How does a small protein hold on to a site that offers exposed backbone, a few hydrophobic side chains and a scattering of positive charges? Each polar group it covers gives up water and needs a new partner. That is the problem posed by this SbsA Ig-like domain-containing protein from Spirosoma telluris, of which the sequence here may be a single domain.

Target: MIGMAPFENGAQSVSTSTSVVTLRFSQKMDTRYYSFGKGPLGIESMARVKRLLGFSEDAKSFSFELEVKPNQRCQLMIGSSFRNENGDRLKPYLIDFKTID

Starting binder, a 66-residue minibinder: SKEFLFWQYMPDDDGEYIFYLYKVGDYVKAYDEDGKVVDIETIKYDPDYEYEVYKENGKFKIRRIQ

A model of the two together, with the target as the first chain:
């Protein structure tokens, strides 16, 4: 996992108009696998994946559309079902941010 | 009684699947989009592990990810 866009993980002022998140990976991924889970704050803080946009053509990024509530802490766990083309699993990555409005 | 854990997408030769995994009592259960139980074998939930649905011999099963 390299990072994410369009905001930095841990951001405290994400607009609720932000809808598409892109994950970036250091290696080419196996496009057959992805999973999303709740974070440590539980289901009420879990950001909802509204739509899957999928892997990029080079399989080094994955995009999805989020539905988030205003002025709340939001979490989404990117799980170890993600793996590179050699089967090496992603270390769980917690998306954690706060929305404004 | 049941606590959502995660969901996963799995394309397969016979279709595309979304599985929803829950902690039900002390056990991990998986459900398809229609709410049907996918694996009737019980695997005990341990919070130190992740879980996933996989396919073995044409059947969907749950395993613990190390």
């Amino acid at each position: 996992m390299i990072g994410m866009a369009p905001f930095e993980n841990g951001a405290q002022s994400v607009s609720t108009s932000t809808s598409v998140v892109t994950l970036r990976f250091s290696q080419k991924m196996d496009t057959r696998y992805y999973s999303f889970g709740k974070g440590p704050l539980g289901i009420e803080s879990m950001a909802r994946v509204k739509r899957l946009l999928g892997f990029s053509e080079d399989a080094k990024s994955f995009s999805f559309e989020l539905e988030v509530k205003p002025n709340q802490r939001c979490q989404l766990m990117i799980g170890s079902s993600f793996r590179n083309e050699n089967g090496d699993r992603l270390k769980p990555y917690l998306i954690d941010f706060k929305t404004i409005d | 009684s049941k606590e959502f854990l995660f969901w996963q997408y799995m394309p397969d030769d016979d279709g595309e699947y979304i599985f929803y995994l829950y902690k039900v009592g002390d056990y991990v259960k998986a459900y398809d989009e229609d709410g049907k139980v996918v694996d009737i074998e019980t695997i005990k939930y341990d919070p130190d592990y992740e879980y996933e649905v996989y396919k073995e011999n044409g059947k969907f099963k749950i395993r613990r990810i190390q």

All structures and effects on binding are a prediction model's plausible estimates, and none has been measured.

In the starting model, the binder's first strand pairs with the target's backbone at Tyr34, Phe36 and Lys38. Its fourth and fifth strands face a target loop region containing Ser80, Ser81, Arg83 and Arg89. Each step mutates the baseline, the best binder so far, and is compared with it.

## Step 1: Glu52Gln

Problem: What happens when Glu52Gln puts an amide in place of an acid on the binder's fourth strand?

Solution: Glu52Gln is expected to reduce affinity sharply, so the baseline stays. Glu52 hydrogen-bonds to target Ser81 and forms salt bridges with target Arg83 and Arg89. With glutamine, the model finds no reliable binding arrangement. The two side chains are nearly the same shape, which suggests that the negative charge is what matters.

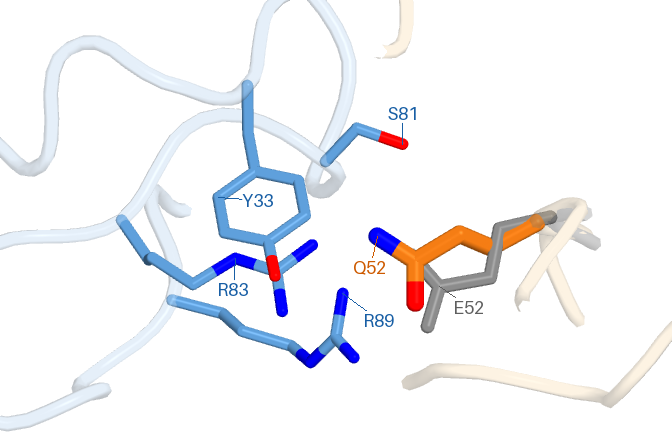
Glu52Gln, laid onto the baseline pose near target Ser81, Arg83 and Arg89, with the old side chain gray, the new one orange and target residues blue. Only one of the repeated predictions is pictured each time, with dashes for its possible hydrogen bonds; the text follows the consensus of the predictions, so the two can differ.

## Step 2: Phe6Tyr/Arg63Trp

Problem: How does the binder respond to Phe6Tyr/Arg63Trp, on its first and fifth strands?

Solution: The pair is predicted to be deleterious and is dropped. Phe6 grazes target Ser35, Phe36 and Gly37, while Tyr6 grazes only Phe36 and Gly37. Trp63 removes a positive charge near target Arg83 and Arg89 but hardly reaches Arg89. Binder Gln8 also loses its packing against target Ser35. Neither mutation can be blamed individually.

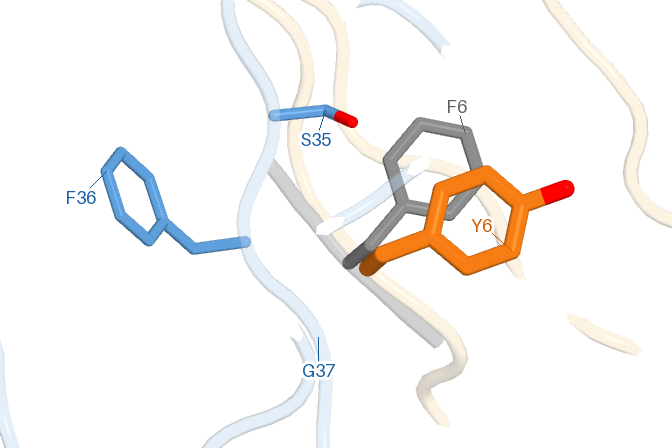
Phe6Tyr beside target Ser35, Phe36 and Gly37.

## Step 3: Tyr9Leu

Problem: What does Tyr9Leu, an aliphatic residue for an aromatic one, do to the first strand?

Solution: It is predicted to be neutral, and Tyr9 stays. Leucine keeps both the backbone hydrogen bond and the packing with target Tyr34, and binder Met10 and Pro11 gain contact with target Tyr33. The ring appears dispensable here.

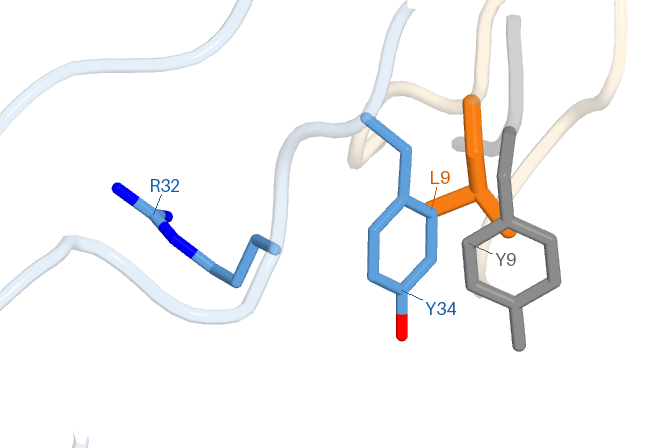
Tyr9Leu with target Arg32 and Tyr34.

## Step 4: Leu5Ile

Problem: Leu5Ile moves a side-chain branch closer to the backbone of the first strand. What follows?

Solution: The mutation is expected to reduce affinity and is set aside. Leu5 makes a backbone hydrogen bond with target Lys38, whereas the Ile5 variant has no dependable placement on the target. Isoleucine usually suits strands, and the contacts do not explain the result.

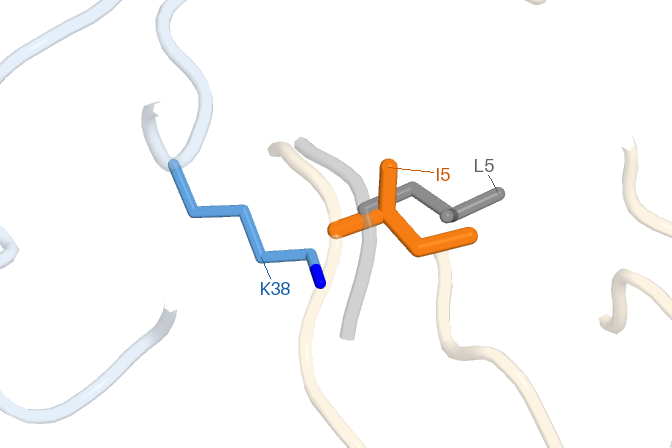
Leu5Ile next to target Lys38.

## Step 5: Glu50Asp

Problem: What is the effect of shortening a fourth-strand acid with Glu50Asp?

Solution: Glu50Asp is predicted to be deleterious, leaving the baseline in place. Glu50 lies against target Gly79 and Ser80 and hydrogen-bonds to both the backbone and the side chain of Ser80. Asp50 only brushes target Ser80 and Pro92. It has the same charge but probably lacks the reach to make those bonds.

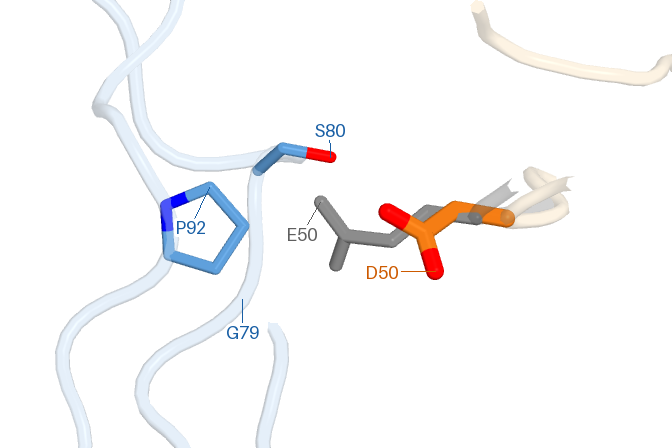
Glu50Asp near target Gly79, Ser80 and Pro92.

## Step 6: Ile40Leu

Problem: How does Ile40Leu, an exchange of isomers in a binder loop, affect the complex?

Solution: Ile40Leu is expected to enhance affinity greatly and becomes the baseline. Neither residue makes lasting contact with the target. Elsewhere, however, binder Phe6 now packs against target Ser35, Phe36 and Gly37, which it previously grazed. The effect is presumably indirect, perhaps through the way the binder's fold presents its first strand.

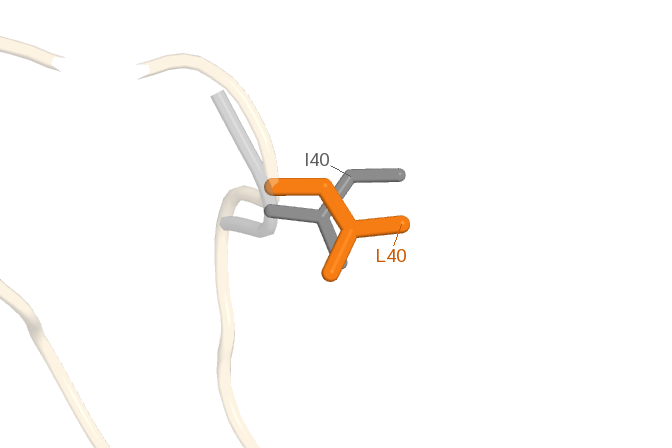
Ile40Leu, with no target residue close enough to be drawn.

## Step 7: Glu50Thr

Problem: What happens when Glu50Thr offers the target a hydroxyl in place of a carboxylate?

Solution: A large reduction in affinity is expected, so Glu50 stays. Glutamate packs and hydrogen-bonds at target Ser80, but with threonine the model cannot settle on a complex. Threonine can form hydrogen bonds, yet it is uncharged and probably too short to replace these.

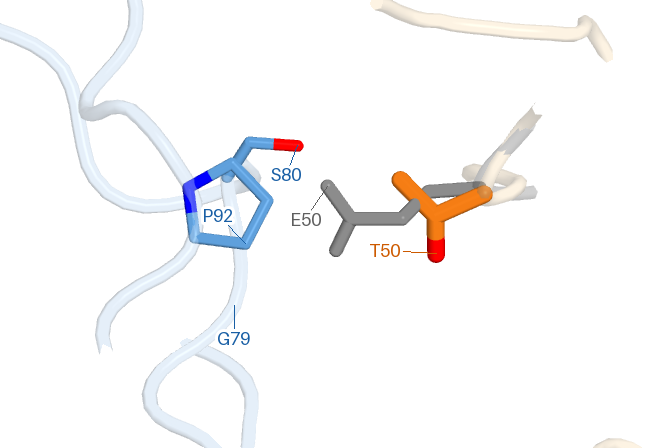
Glu50Thr with target Gly79, Ser80 and Pro92.

## Step 8: Phe6Met

Problem: How does Phe6Met, a flexible chain for a rigid ring, fare on the first strand?

Solution: Phe6Met is predicted to be beneficial and joins Leu40 in the baseline. Phe6 packs against target Ser35, Phe36, Gly37 and Met77, while Met6 packs only against Ser35. The shrinking contact does not itself explain the gain. One possibility is that a slimmer, pliable side chain fits more easily beside the paired strands.

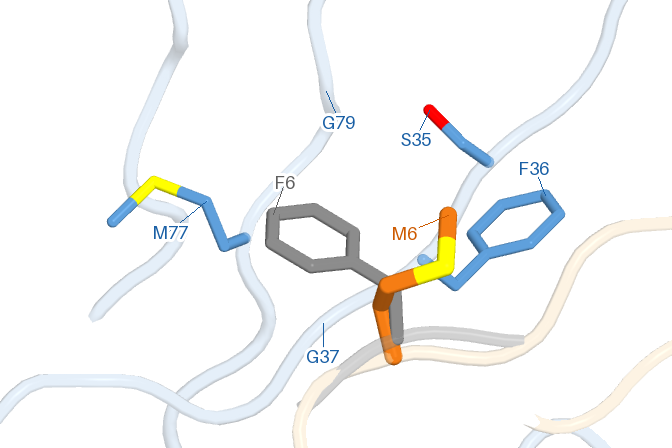
Phe6Met among target Ser35, Phe36, Gly37 and Met77.

## Step 9: Glu50Leu

Problem: What does Glu50Leu do by presenting a hydrocarbon side chain to the target's loop?

Solution: It is predicted to be strongly deleterious and is discarded. The Leu50 variant yields no trustworthy bound structure. Leucine cannot reproduce the hydrogen bonds from Glu50 to target Ser80, and together with aspartate and threonine it suggests that this position needs both length and a hydrogen-bond acceptor.

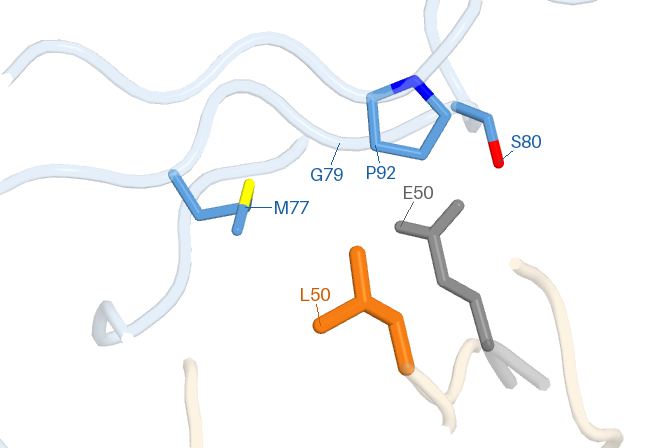
Glu50Leu near target Met77, Gly79, Ser80 and Pro92.

## Step 10: Val37Glu

Problem: What comes of adding a charge to a binder loop with Val37Glu?

Solution: Val37Glu is expected to reduce affinity markedly, and the baseline is unchanged. Neither side chain touches the target consistently, but the first strand's contacts shift. Binder Met6, Tyr9 and Pro11 lose their packing against target Ser35, Leu52 and Tyr34, respectively, while binder Gln8 gains contact with Ser35. The loop may influence how that strand sits.

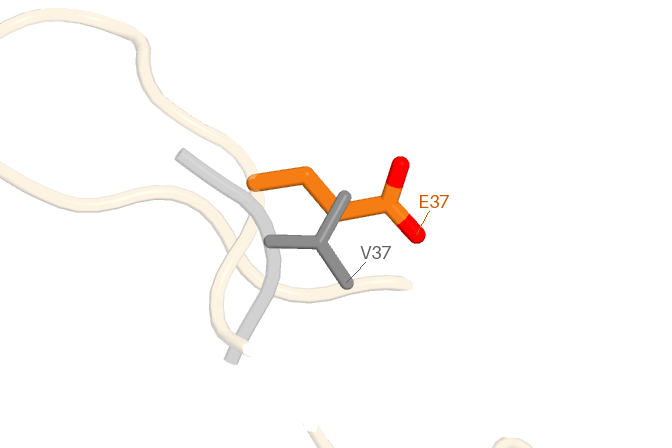
Val37Glu, with no target residue near enough to show.

## Step 11: Glu3Ala

Problem: How does the binder fare when Glu3Ala trims a side chain near the start of its first strand?

Solution: The mutation is predicted to be highly deleterious and is not kept. Glu3 rests against target Lys38 and forms a salt bridge with it. With alanine, the binder's position becomes uncertain. The charge pair plausibly secures this end of the strand.

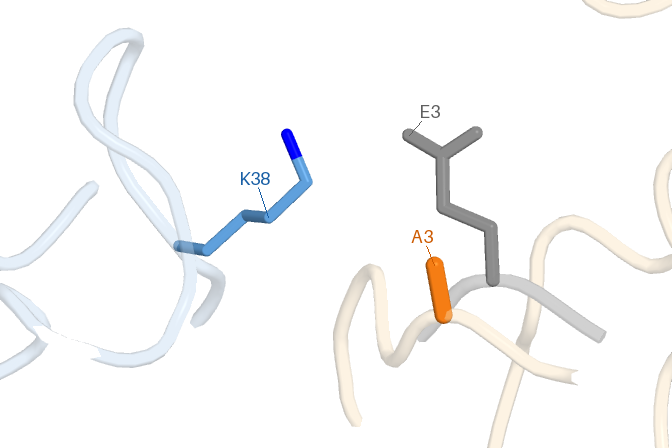
Glu3Ala beside target Lys38.

## Step 12: Pro11Glu/Val37Glu

Problem: What results from Pro11Glu/Val37Glu, which changes the first strand and a loop together?

Solution: The pair is expected to enhance affinity, and both mutations enter the baseline. Pro11 packs against target Arg32 and Tyr34. Glu11 keeps the Arg32 packing and adds a backbone hydrogen bond to it, plausibly because it has the amide hydrogen that proline lacks. Glu37 remains out of steady contact.

Binder Trp7, Gln8 and Tyr9 gain packing against target Tyr34, Ser35 and Arg32, respectively. Binder Glu3, Met6 and Tyr9 lose it against target Lys38, Ser35 and Leu52. Since Val37Glu alone is predicted to be strongly deleterious on the same baseline, Pro11Glu appears to make the difference, although it is never tested by itself.

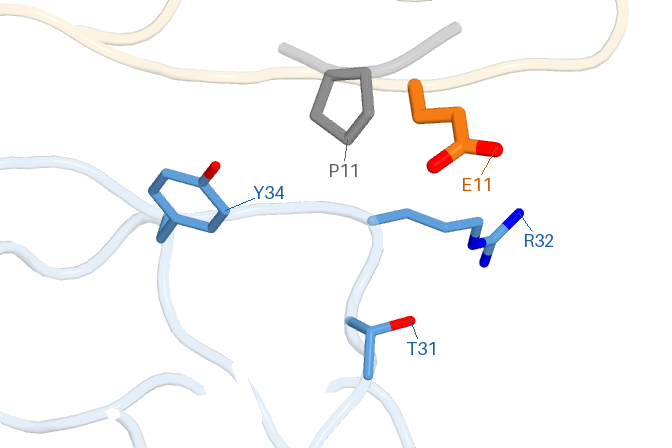
Pro11Glu with target Thr31, Arg32 and Tyr34.

## Step 13: Glu50Tyr/Glu52Tyr

Problem: What happens when Glu50Tyr/Glu52Tyr replaces both fourth-strand acids with aromatic rings?

Solution: Affinity is expected to fall, so the glutamates stay. Tyr50 packs against target Met77 and Pro92, Tyr52 against target Arg89, and binder Ile65 gains contact with Pro92. Gone are the hydrogen bonds to target Ser80 and Ser81 and the salt bridges to target Arg83 and Arg89. Binder Phe4 also loses a hydrogen bond to target Lys38, and binder Trp7 its contact with target Val49. The new packing seems a poor exchange for these interactions.

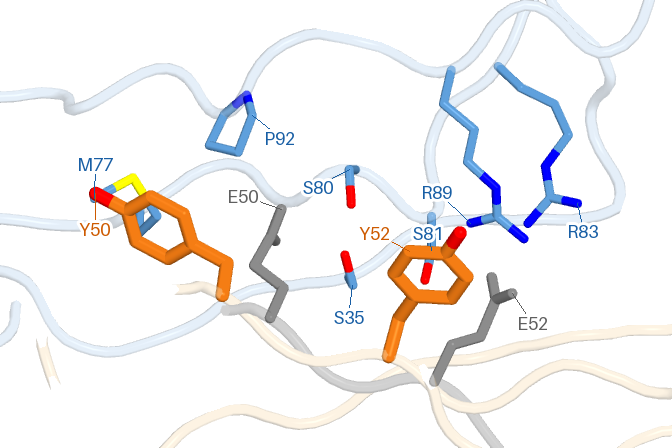
Glu50Tyr/Glu52Tyr near target Met77, Ser80, Ser81, Arg83, Arg89 and Pro92.

## Step 14: Glu11His/Arg63Gln

Problem: What is the effect of Glu11His/Arg63Gln, which replaces charged residues on the first and fifth strands?

Solution: The pair is predicted to be neutral and is not adopted. His11 keeps the backbone hydrogen bond and packing with target Arg32, supporting the idea that the backbone matters more than the charge here. Gln63 removes the like charge near target Arg83 and Arg89 and makes only glancing contact with Arg89. Any benefit is small or offset by the other mutation.

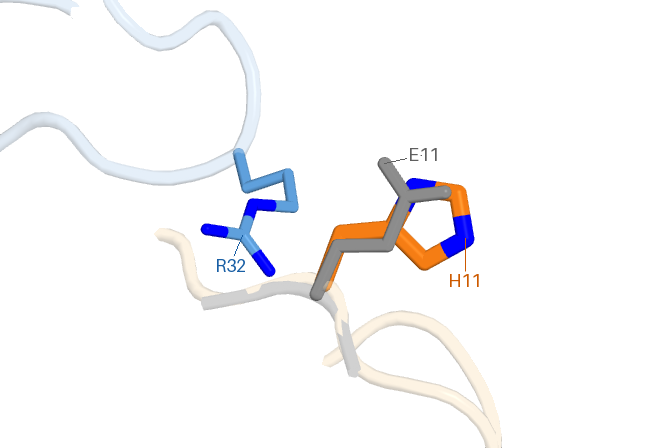
Glu11His next to target Arg32.

## Step 15: Leu5Trp

Problem: How does the first strand respond to a large ring introduced by Leu5Trp?

Solution: Leu5Trp is expected to reduce affinity, and leucine is retained. Trp5 preserves the backbone hydrogen bond with target Lys38 and adds packing against it, so the contacts offer no explanation. With isoleucine also disfavored, leucine's shape may simply suit the binder's own structure here.

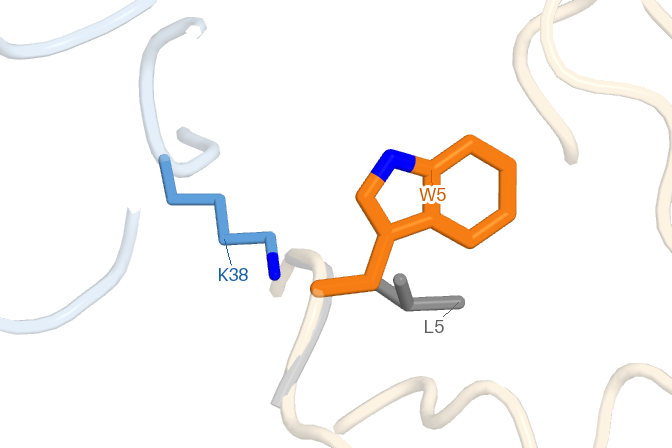
Leu5Trp beside target Lys38.

## Step 16: Met6Tyr/Tyr9Trp

Problem: What follows when Met6Tyr/Tyr9Trp enlarges two side chains on the first strand?

Solution: The combination is predicted to be deleterious and is left behind. Met6 now only skims target Ser35, Phe36 and Gly37, and Tyr6 skims just the latter two. Trp9 repeats Tyr9's packing against target Arg32 and Tyr34 and its backbone bond to Tyr34. The added bulk brings no new contact, and either mutation could be responsible.

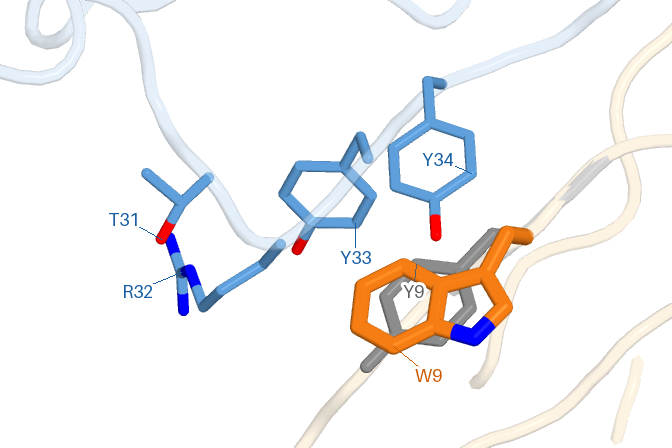
Tyr9Trp with target Thr31, Arg32, Tyr33 and Tyr34.

## Step 17: Met10Tyr/Leu21Phe

Problem: What does Met10Tyr/Leu21Phe do by placing rings on the first and second strands?

Solution: Affinity is expected to stay about the same, and the baseline stands. Tyr10 packs against target Tyr33 as Met10 does, and position 21 has no persistent target contact with either residue. Binder Gln8 loses its packing against target Ser35. The rings appear to be tolerated without adding anything.

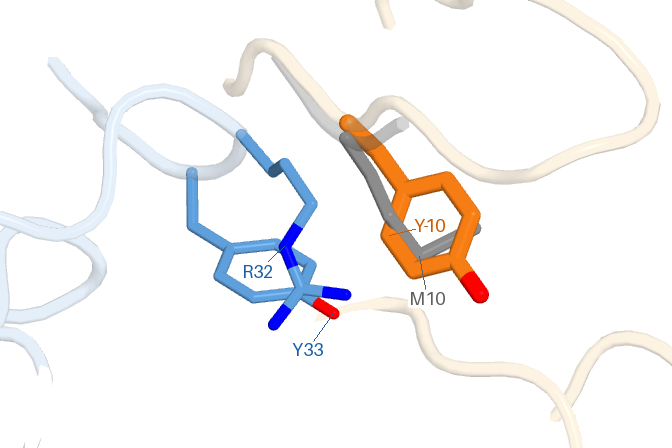
Met10Tyr near target Arg32 and Tyr33.

## Step 18: Glu3Ile/Met6Arg

Problem: How does Glu3Ile/Met6Arg, which removes an acid and adds a base, affect the first strand?

Solution: The pair is predicted to be deleterious and is not carried forward. Arg6 makes new hydrogen bonds to target Ser35 and Ser81. Ile3, however, gives up the salt bridge and scarcely meets target Lys38, and binder Phe4 loses its hydrogen bond to that lysine. This agrees with Glu3Ala, though a cost from Arg6 cannot be excluded.

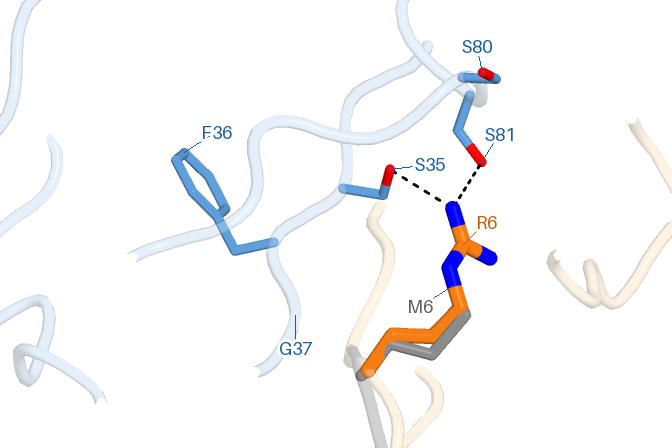
Met6Arg among target Ser35, Phe36, Gly37, Ser80 and Ser81.

## What this target wants

The best design comes from step 12 and carries Phe6Met/Pro11Glu/Val37Glu/Ile40Leu. It is predicted to be far better than the starting binder, with a confidently modelled interface.

Final binder: SKEFLMWQYMEDDDGEYIFYLYKVGDYVKAYDEDGKEVDLETIKYDPDYEYEVYKENGKFKIRRIQ

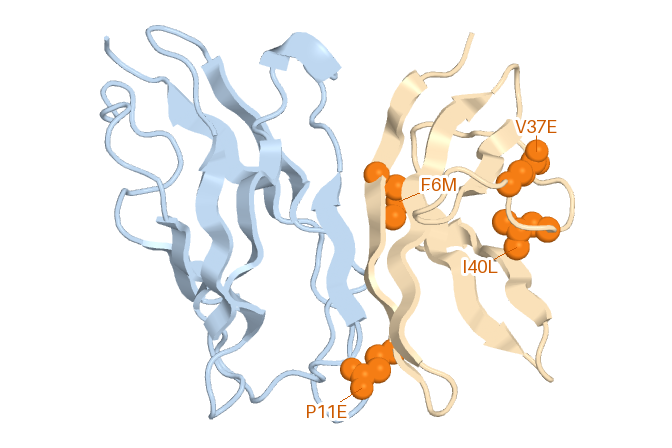
The final complex, with the target pale blue, the binder pale orange and side chains that differ from the start as orange spheres.

The predictions favor a binder strand that pairs with the target's backbone from Arg32 to Lys38, through binder positions 5, 7, 9 and 11. Position 11 seems to need a backbone amide hydrogen, which argues against proline. Binder Phe4 covers target Ile43 and Met46, and binder Trp7 covers target Tyr34, Phe36, Val49 and Leu52, although neither is tested by mutation. Leucine is preferred at position 5 and methionine at 6, while positions 9 and 10 appear to accept either an aromatic or an aliphatic residue.

The predictions also favor glutamate at binder position 3 for target Lys38, at 50 for target Ser80, and at 52 for target Ser81, Arg83 and Arg89. They argue against neutralizing these acids, shortening Glu50, or adding bulk just to gain contact. Away from the interface, they favor leucine at binder position 40, and support Glu37 only alongside the change at position 11.